Designing an antibody Fv against a molybdopterin synthase sulfur carrier subunit

This site asks one binder to meet several kinds of chemistry: a hydrophobic strand surface, helices bearing both acidic and basic side chains, and a glycine-rich tail that offers much exposed backbone. It belongs to the molybdopterin synthase sulfur carrier subunit from Planctomycetota. None of these antibodies was made or assayed, and all structures and outcomes are predictions.

Target sequence: MKLTLEWMSQLRVAAGTALQVLDCPDGVHLTEALEQAIAELPDDRSEALRPLVLVDGRRVSALLVALDGVQVLTDGNPELRPGSTLVLSSPIAGG

Starting Fv: VH: EVQLQQSGPELVKPGASVKISCKASGYVSIFDHFNWMKQSPEKSLEWIGEIMLFFGITTDNQKFKAKATLTVDKSSSTAYMQLKSLTSEDSAVYYCARDLADYWGQGTSVTVSS VL: DIVLTQSPASLAVSLGQRATISCRASESVRKNLLNFLQWYQQKPGQPPKVLIYAADELESGVPARFSGSGSGTDFSLNIHPVEEDDIAMYFCQQHVAAPLTFGGGTKLEIK

Predicted complex (target, then binder):
Amino acid sequence: MKLTLEWMSQLRVAAGTALQVLDCPDGVHLTEALEQAIAELPDDRSEALRPLVLVDGRRVSALLVALDGVQVLTDGNPELRPGSTLVLSSPIAGG
Amino acid sequence: EVQLQQSGPELVKPGASVKISCKASGYVSIFDHFNWMKQSPEKSLEWIGEIMLFFGITTDNQKFKAKATLTVDKSSSTAYMQLKSLTSEDSAVYYCARDLADYWGQGTSVTVSS
Amino acid sequence: DIVLTQSPASLAVSLGQRATISCRASESVRKNLLNFLQWYQQKPGQPPKVLIYAADELESGVPARFSGSGSGTDFSLNIHPVEEDDIAMYFCQQHVAAPLTFGGGTKLEIK
Repeated sequence: MKLTLEWMSQLRVAAGTALQVLDCPDGVHLTEALEQAIAELPDDRSEALRPLVLVDGRRVSALLVALDGVQVLTDGNPELRPGSTLVLSSPIAGG
Repeated sequence: EVQLQQSGPELVKPGASVKISCKASGYVSIFDHFNWMKQSPEKSLEWIGEIMLFFGITTDNQKFKAKATLTVDKSSSTAYMQLKSLTSEDSAVYYCARDLADYWGQGTSVTVSS
Repeated sequence: DIVLTQSPASLAVSLGQRATISCRASESVRKNLLNFLQWYQQKPGQPPKVLIYAADELESGVPARFSGSGSGTDFSLNIHPVEEDDIAMYFCQQHVAAPLTFGGGTKLEIK
């Protein structure tokens, strides 16, 4: 199934791209999709991005995530649907 | 793609206030930030602060906290900056910029003259 | 606040030669293996335009004659070969920590 990720702010800098399209297994959950997205980037991007997104297989608490452009995900690890779009952002440090 | 349109130039007297608008056209993401910068003649750019369009959450430069107030109208995709108690030192071009300052408005000239 | 010091303040370079602009940060702008430093070009009467992000990554549509280098606190923007279209002000900017800060700028001219 296809997913689209929009990396914003410092995450865009770390990822080296604003948009990433994934082809994931059906029934993928949020953290699994994030792990796959990170792993598909070049190694230097993956190393920079991972600590901003995932720690110990869980999303970083400061990570902002929205599903389908409008649904902010405050916590949890939902199953994603085909064609879903994720918007991801990280606040600037010190702010 | 995305364009930022700022309000026109302002010529004002000392002590007055001015409100500058910055309207985004095109796609705006739920976590988009609007940044505000001041550029005085022969001075570097200074960051005033940022505001999230959909949530109204601000991060302010303490240097400008008493001078500038940032607000948003999410229904019109418009950010605002109000400058108060204007002095000649506030005369500058003011810019809005999206996200990490990768898309900039055309600038708004503010001239404070007695 | 992180202070960015640019040098030189003004630079005159012959067409086809190399221009080198320095930016020094008072504190490291490196976080998670990336340098959160951008370079901007500003032509007269225009807003700044991003050239380089992450200290050394070329923004889409920017000519390859622009390049960035450096890490931590010391950074350089290189333009080689210099063309007439490069007459502008150049700024570095950090976005590792609020408040966001800019260098004082470097004016590039053709001699």

Numbering is sequential along each chain. Binder residues are labelled heavy or light, and all others belong to the target.

In the starting model, CDR-H1 lay against the strands, with heavy Phe31 among Leu64, Val65, Ala66, Val72, Val87 and Ser89. CDR-H3 met Ser9 and Arg12, CDR-L1 covered the helices, and CDR-L3 reached the tail. Each mutant was compared with its parent, the best design up to that point.

1. The first mutant was heavy p.Leu100Met + light p.Leu100Asn. The heavy leucine, in CDR-H3, had rested against Ser9, and the light one, in CDR-L3, against Ile92. The pair scored level with the parent and was not kept. Methionine preserved the Ser9 contact, while asparagine only grazed Ala93. Heavy Glu50, Met52 and Ile57 gained contact with the target's Ile92, perhaps compensating for the missing light-chain leucine.

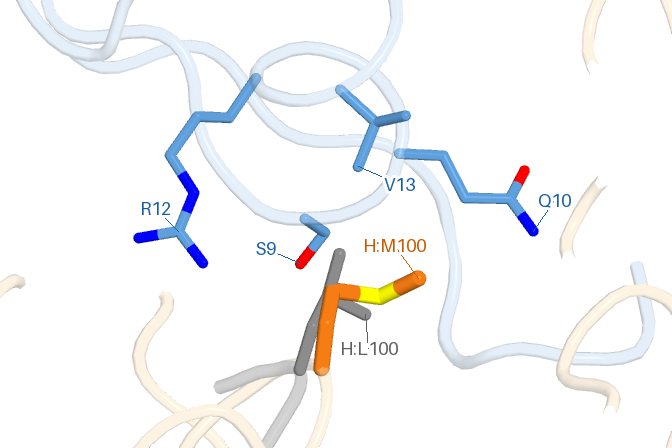
Heavy p.Leu100Met is shown with the old side chain in gray, the new one in orange, and target Ser9, Gln10, Arg12 and Val13 in blue. Only one of the repeated predictions is pictured each time, with dashes for its possible hydrogen bonds; the text goes by what most predictions agree on, which may be fewer bonds.

2. Heavy p.Asp102Tyr + light p.Leu34Phe replaced a CDR-H3 aspartate salt-bridged to Arg12 and a CDR-L1 leucine nestled against Val13, Ala14 and Ala48. The result was a predicted loss, and the parent stayed. Tyrosine hardly reached Arg12, and heavy Asp99 lost a hydrogen bond to Ser9. Phenylalanine kept the leucine's contacts and added Arg45. The broken charge pair is a plausible cause, though neither substitution was tried alone.

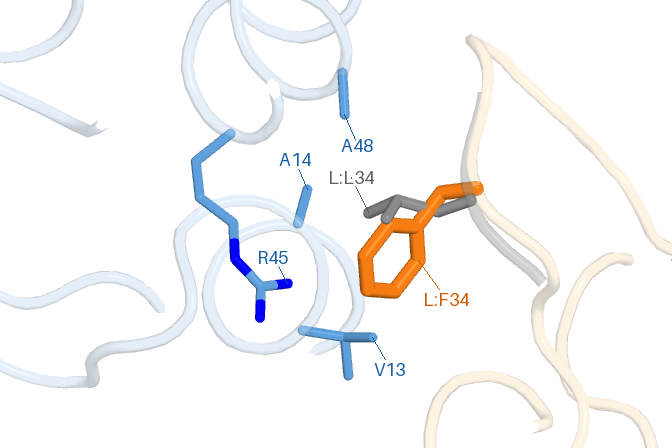
Light p.Leu34Phe is shown with target Val13, Ala14, Arg45 and Ala48.

3. Light p.Ala98Thr altered a CDR-L3 residue whose backbone hydrogen-bonded to that of Ala93. This mutant scored above the parent and replaced it. Threonine kept that bond, extended the backbone pairing to Gly95 and leaned on Ile92. Elsewhere, heavy Asp32 gained contact with Met8, and heavy Asp99 lost a hydrogen bond to Ser9. Beta-branched residues favor an extended backbone, which may have helped the loop lie along the tail.

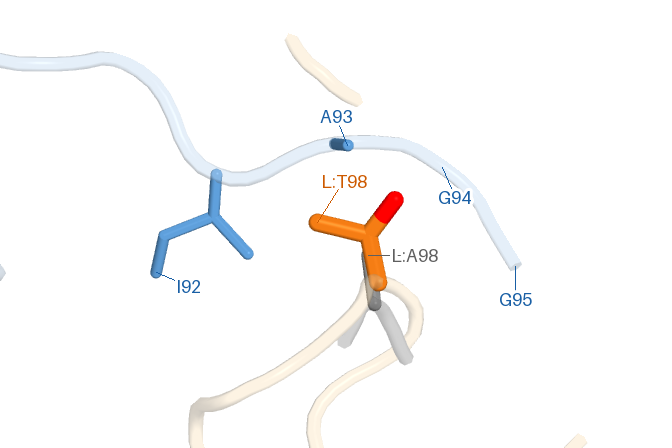
Light p.Ala98Thr appears beside target Ile92, Ala93, Gly94 and Gly95.

4. Light p.Leu33Trp + light p.Leu34Gly + light p.Glu57Val changed the surface facing the helices. Light Leu33 had touched Glu47, light Leu34 had covered Val13, Ala14 and Ala48, and light Glu57 in CDR-L2 had paired with Arg45. The mutant scored far below the parent and was dropped. It could not be placed reliably on the target, so its contacts are unknown. Added bulk, lost hydrophobic cover and the missing charge could each have contributed.

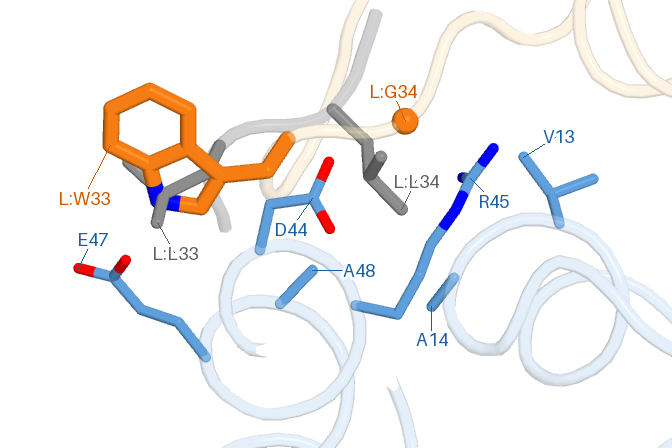
Light p.Leu33Trp + light p.Leu34Gly is drawn with target Val13, Ala14, Asp44, Arg45, Glu47 and Ala48.

5. Light p.Glu57Asp shortened the acid that formed a salt bridge with Arg45. Predicted binding was essentially unchanged, and the parent was retained. Aspartate still made the bridge, although light Asn32 lost contact with Leu52. The long, flexible arginine could probably accommodate either acid.

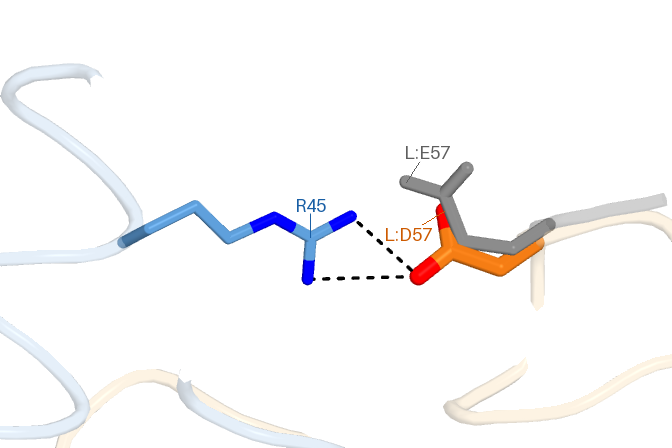
Light p.Glu57Asp is shown next to target Arg45.

6. Light p.Phe36Leu + light p.Glu57Arg removed a CDR-L1 ring lying against Gln10 and Val13 and reversed the charge opposite Arg45. The mutant scored about even with the parent and was set aside. Leucine only brushed the ring's former partners. Arginine lay against Arg45 despite their like charges and hydrogen-bonded to the Val13 backbone. Heavy Asp99 regained its hydrogen bond to Ser9, while light Asn32 left Leu52. These gains and losses may have cancelled.

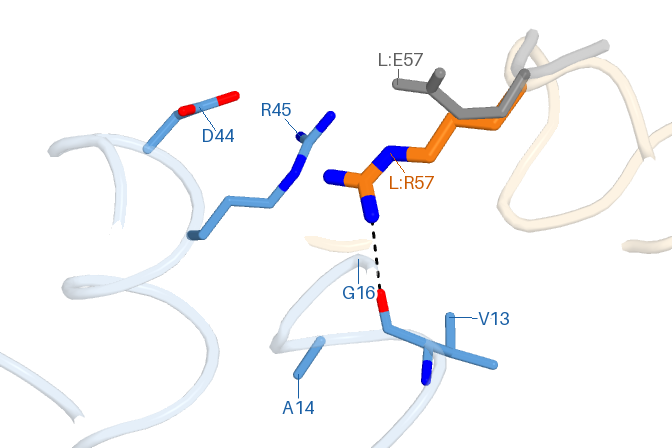
Light p.Glu57Arg appears with target Val13, Ala14, Gly16, Asp44 and Arg45.

7. Heavy p.Leu100Phe put an aromatic ring where leucine had touched Ser9. It was expected to hurt binding and was not carried forward. The ring reached Gln10 and Ile92 as well as Ser9, so the contacts alone do not explain the loss. A rigid, flat side chain may fit this spot poorly even while touching more of it.

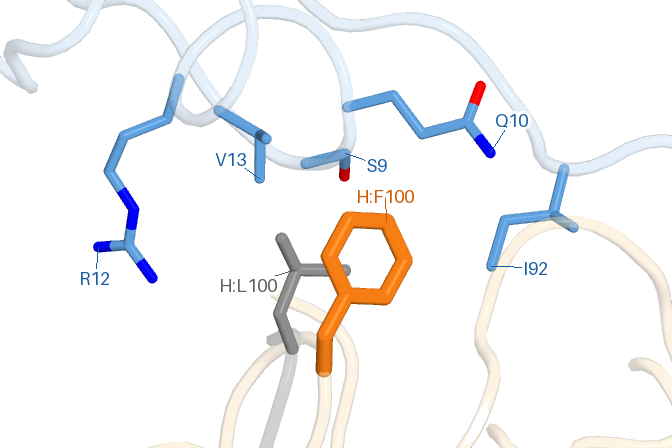
Heavy p.Leu100Phe is drawn among target Ser9, Gln10, Arg12, Val13 and Ile92.

8. Heavy p.Ser29Arg + light p.Glu57Arg replaced a CDR-H1 serine that hydrogen-bonded to Glu6 and touched Met8, along with the glutamate paired with Arg45. This was a predicted gain, and the mutant became the parent. Heavy Arg29 formed a salt bridge with Glu6 and stayed against Met8. Light Arg57, though near Arg45, bridged to Asp44 and hydrogen-bonded to the Val13 backbone. Heavy Phe31 picked up Met8 as heavy Asp32 drew back from it, and heavy Ile30 left Ala66 and Val87. The new charge pairs probably helped, but neither substitution was isolated, since light Arg57 had also had a companion in mutant 6.

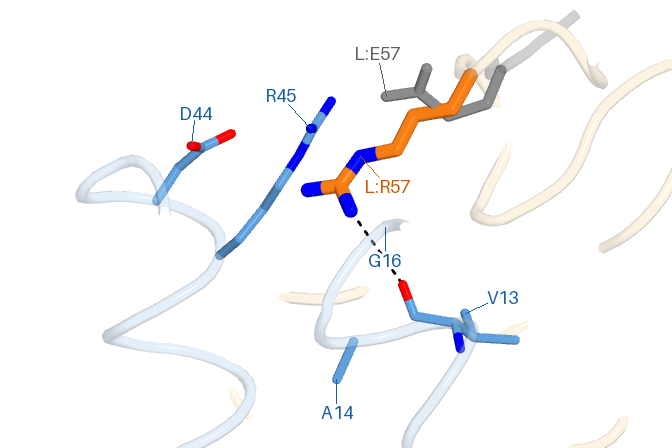
Light p.Glu57Arg is shown amid target Val13, Ala14, Gly16, Asp44 and Arg45.

9. Heavy p.Asp32Asn neutralized a CDR-H1 residue that only skimmed Met8. It scored below the parent and was discarded. Asparagine settled against Met8, while neighboring heavy Phe31 lost Val72. These small shifts give no clear explanation for the result.

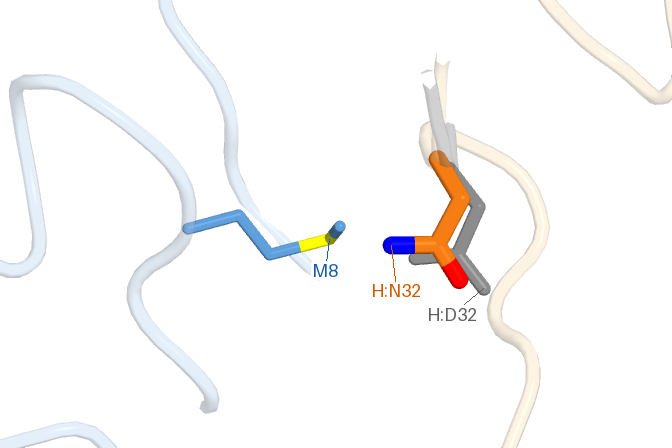
Heavy p.Asp32Asn appears beside target Met8.

10. Heavy p.Leu100Ile + light p.Ala97Met changed the leucine on Ser9 and a CDR-L3 alanine in marginal contact with Ala93. The predicted effect was neutral, leaving the parent in place. Isoleucine held Ser9, methionine reached Gly95, and heavy Phe55 gained contact with Val72. The extra packing was apparently too little to matter here.

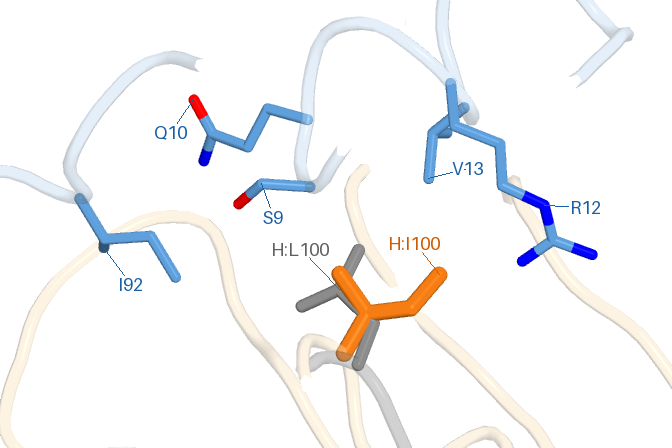
Heavy p.Leu100Ile is shown with target Ser9, Gln10, Arg12, Val13 and Ile92.

11. Heavy p.Glu50Met + heavy p.Leu100Ile replaced a CDR-H2 glutamate lying against Ile92 and, again, the leucine on Ser9. The mutant scored on a par with the parent and was not adopted. Methionine found no consistent target partner, and isoleucine kept Ser9. The glutamate's contact with Ile92 therefore seemed dispensable.

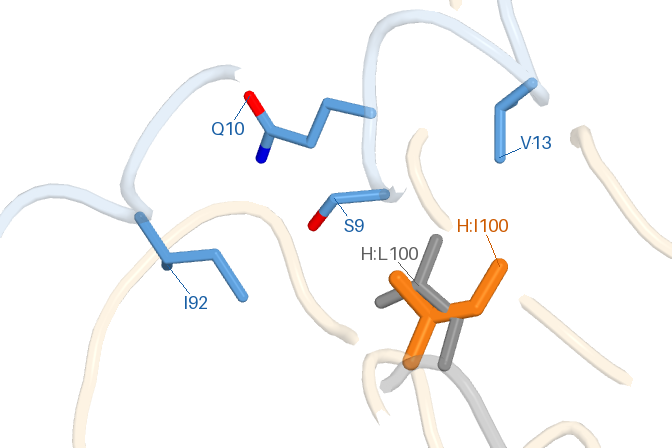
Heavy p.Leu100Ile is drawn with target Ser9, Gln10, Val13 and Ile92.

12. Heavy p.Glu50Met + heavy p.Leu100Ile + light p.Ala97Met merged the previous two mutants, at positions that had touched Ile92, Ser9 and, faintly, Ala93. The combination was expected to help and became the parent. Heavy Met50 had no stable target contact, heavy Ile100 kept Ser9, and light Met97 met Gly95. Heavy Phe55 also gained packing against Val72, as did light Arg57 against Arg45. Small benefits, such as covering the tail and removing an acid beside hydrophobic Ile92, may have added up. Neither pair had sufficed, so no single substitution earns the credit.

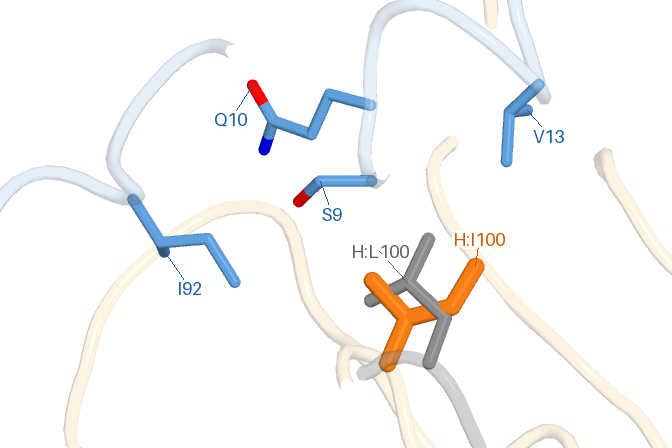
Heavy p.Leu100Ile appears among target Ser9, Gln10, Val13 and Ile92.

13. Heavy p.Phe31Gly + light p.Thr98Ile removed the ring seated among Met8, Leu64, Val65, Ala66, Val72, Val87 and Ser89, and changed the threonine paired with the tail. The mutant scored below the parent and was dropped. Glycine made only a backbone hydrogen bond to Glu6, while heavy Tyr27 and heavy Arg29 lost their hold on that acid, the arginine ending up near the like charge of Arg12. Light Ile98 kept the tail contacts and added Gly94. Losing the ring and rearranging CDR-H1 was thus the likelier cause, although this was not tested separately.

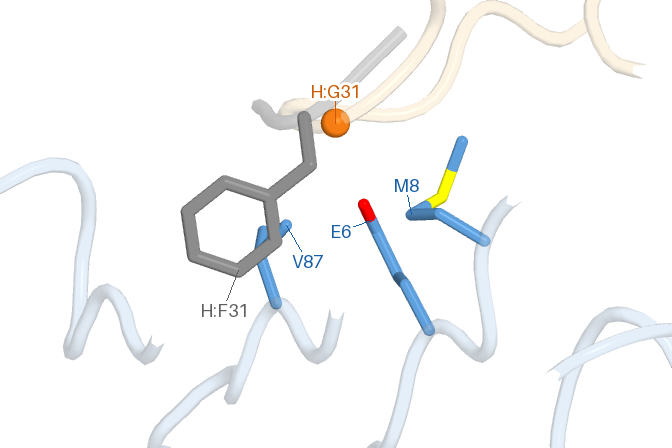
Heavy p.Phe31Gly is shown with target Glu6, Met8 and Val87, the old binder being laid onto the new pose.

14. Heavy p.Ile100Tyr exchanged the branched side chain on Ser9 for a phenol. The outcome was a predicted loss, so isoleucine stayed. Tyrosine still touched Ser9, leaving no lost contact to blame. Together with mutant 7, this suggested that the position suits aliphatic side chains better than aromatic ones.

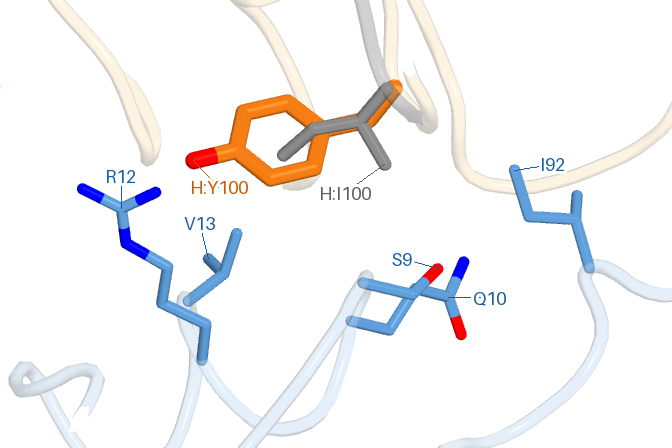
Heavy p.Ile100Tyr is drawn with target Ser9, Gln10, Arg12, Val13 and Ile92.

15. Heavy p.Asp32Leu put a hydrophobic residue where aspartate had grazed Met8. It scored much like the parent and was not kept. Leucine also only grazed Met8, and heavy Phe31 again lost Val72. Since leucine removed both the charge and that contact without penalty, neither change alone seems to account for the asparagine result in mutant 9.

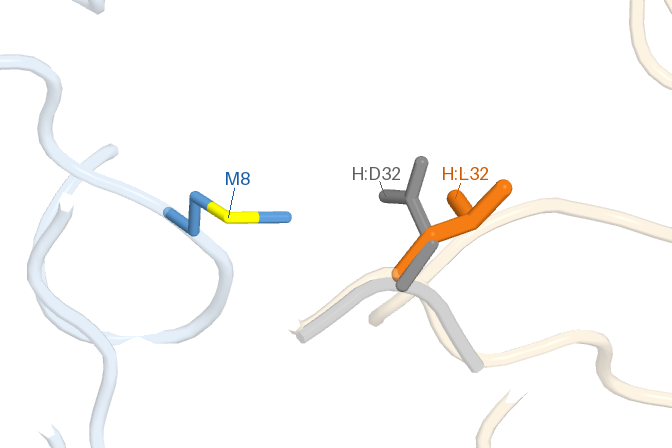
Heavy p.Asp32Leu is shown next to target Met8.

16. Heavy p.Phe55Met + light p.Leu33Phe + light p.Tyr53Lys altered a CDR-H2 ring on Val72, the leucine on Glu47, and a framework tyrosine at the fringe of Val13 and Gly16. The set was expected to hurt, and the parent remained. Methionine made no lasting contact, phenylalanine kept Glu47, and lysine brought a positive charge close to Arg12. Light Phe36 also lost Val13. Repulsion and lost packing may have outweighed a salt bridge gained between heavy Asp99 and Arg12 and closer contact between heavy Asp32 and Met8.

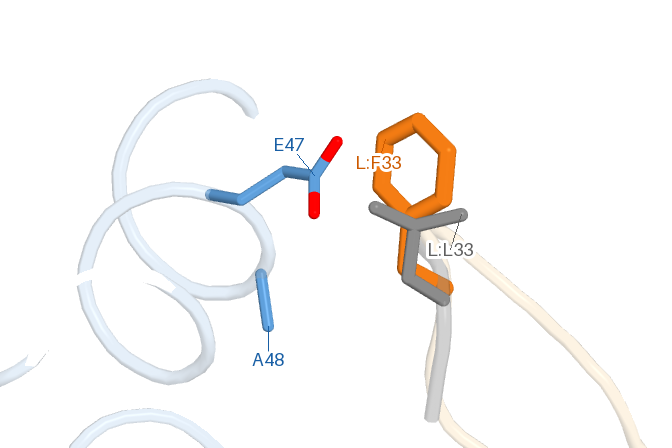
Light p.Leu33Phe appears with target Glu47 and Ala48.

17. Heavy p.Ile30Ser placed a small polar residue where a CDR-H1 isoleucine had rested on Val70. It scored below the parent and was not retained. Serine touched Val87 instead, and heavy Phe31 lost Met8 and Val72. New contacts elsewhere, including a salt bridge from heavy Asp99 to Arg12, did not make up the difference. The isoleucine probably both covered hydrophobic surface and helped position the adjacent ring.

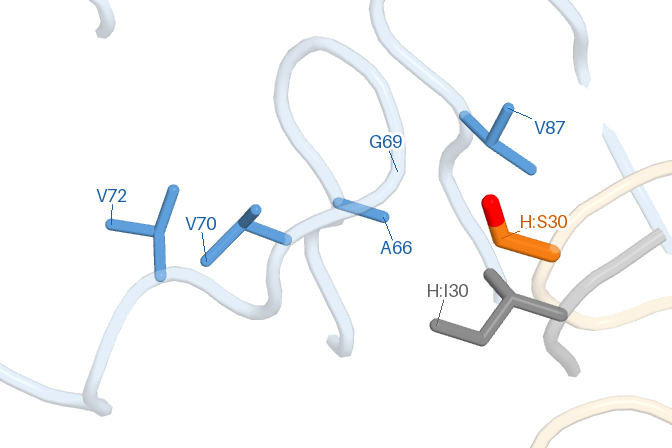
Heavy p.Ile30Ser is drawn with target Ala66, Gly69, Val70, Val72 and Val87.

The best design overall was mutant 12, which scored far above the start and had a confidently predicted interface. It carried heavy p.Ser29Arg + heavy p.Glu50Met + heavy p.Leu100Ile + light p.Glu57Arg + light p.Ala97Met + light p.Ala98Thr.

Final Fv: VH: EVQLQQSGPELVKPGASVKISCKASGYVRIFDHFNWMKQSPEKSLEWIGMIMLFFGITTDNQKFKAKATLTVDKSSSTAYMQLKSLTSEDSAVYYCARDIADYWGQGTSVTVSS VL: DIVLTQSPASLAVSLGQRATISCRASESVRKNLLNFLQWYQQKPGQPPKVLIYAADRLESGVPARFSGSGSGTDFSLNIHPVEEDDIAMYFCQQHVMTPLTFGGGTKLEIK

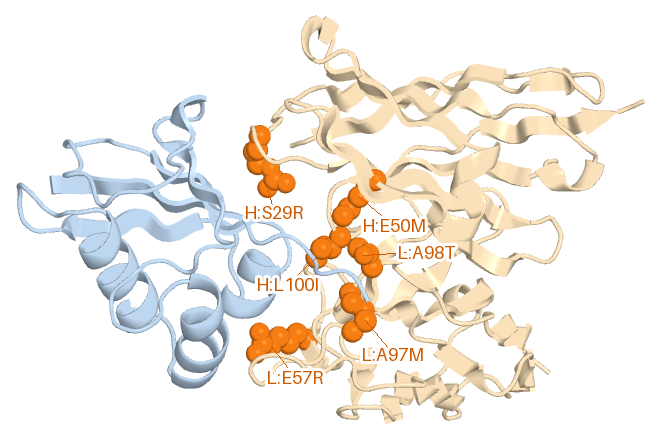
The whole final complex is shown with the target in pale blue, the binder in pale orange, and side chains that differ from the start as orange spheres.

On the strands, the predictions favor hydrophobic cover from an aromatic residue at heavy 31, supported by heavy Ile30 and heavy Phe55, with heavy Tyr27 and heavy Arg29 engaging Glu6. Beside Ser9, they favor an aliphatic residue at heavy 100. Over the helices, they favor nonpolar packing from light Leu34 and an acid at heavy 102 facing Arg12. Light 57 tolerates either an acid or the final design's arginine, which can reach the Val13 backbone. Along the tail, threonine at light 98 has the clearest support, while methionines at light 97 and heavy 50 brought a predicted gain only together, alongside heavy Ile100.

The predictions argue against aromatic rings at heavy 100, serine at heavy 30 and asparagine at heavy 32. With less certainty, because these substitutions came with others, they also disfavor glycine at heavy 31 or light 34, removing the acid at heavy 102, and placing a lysine beside Arg12.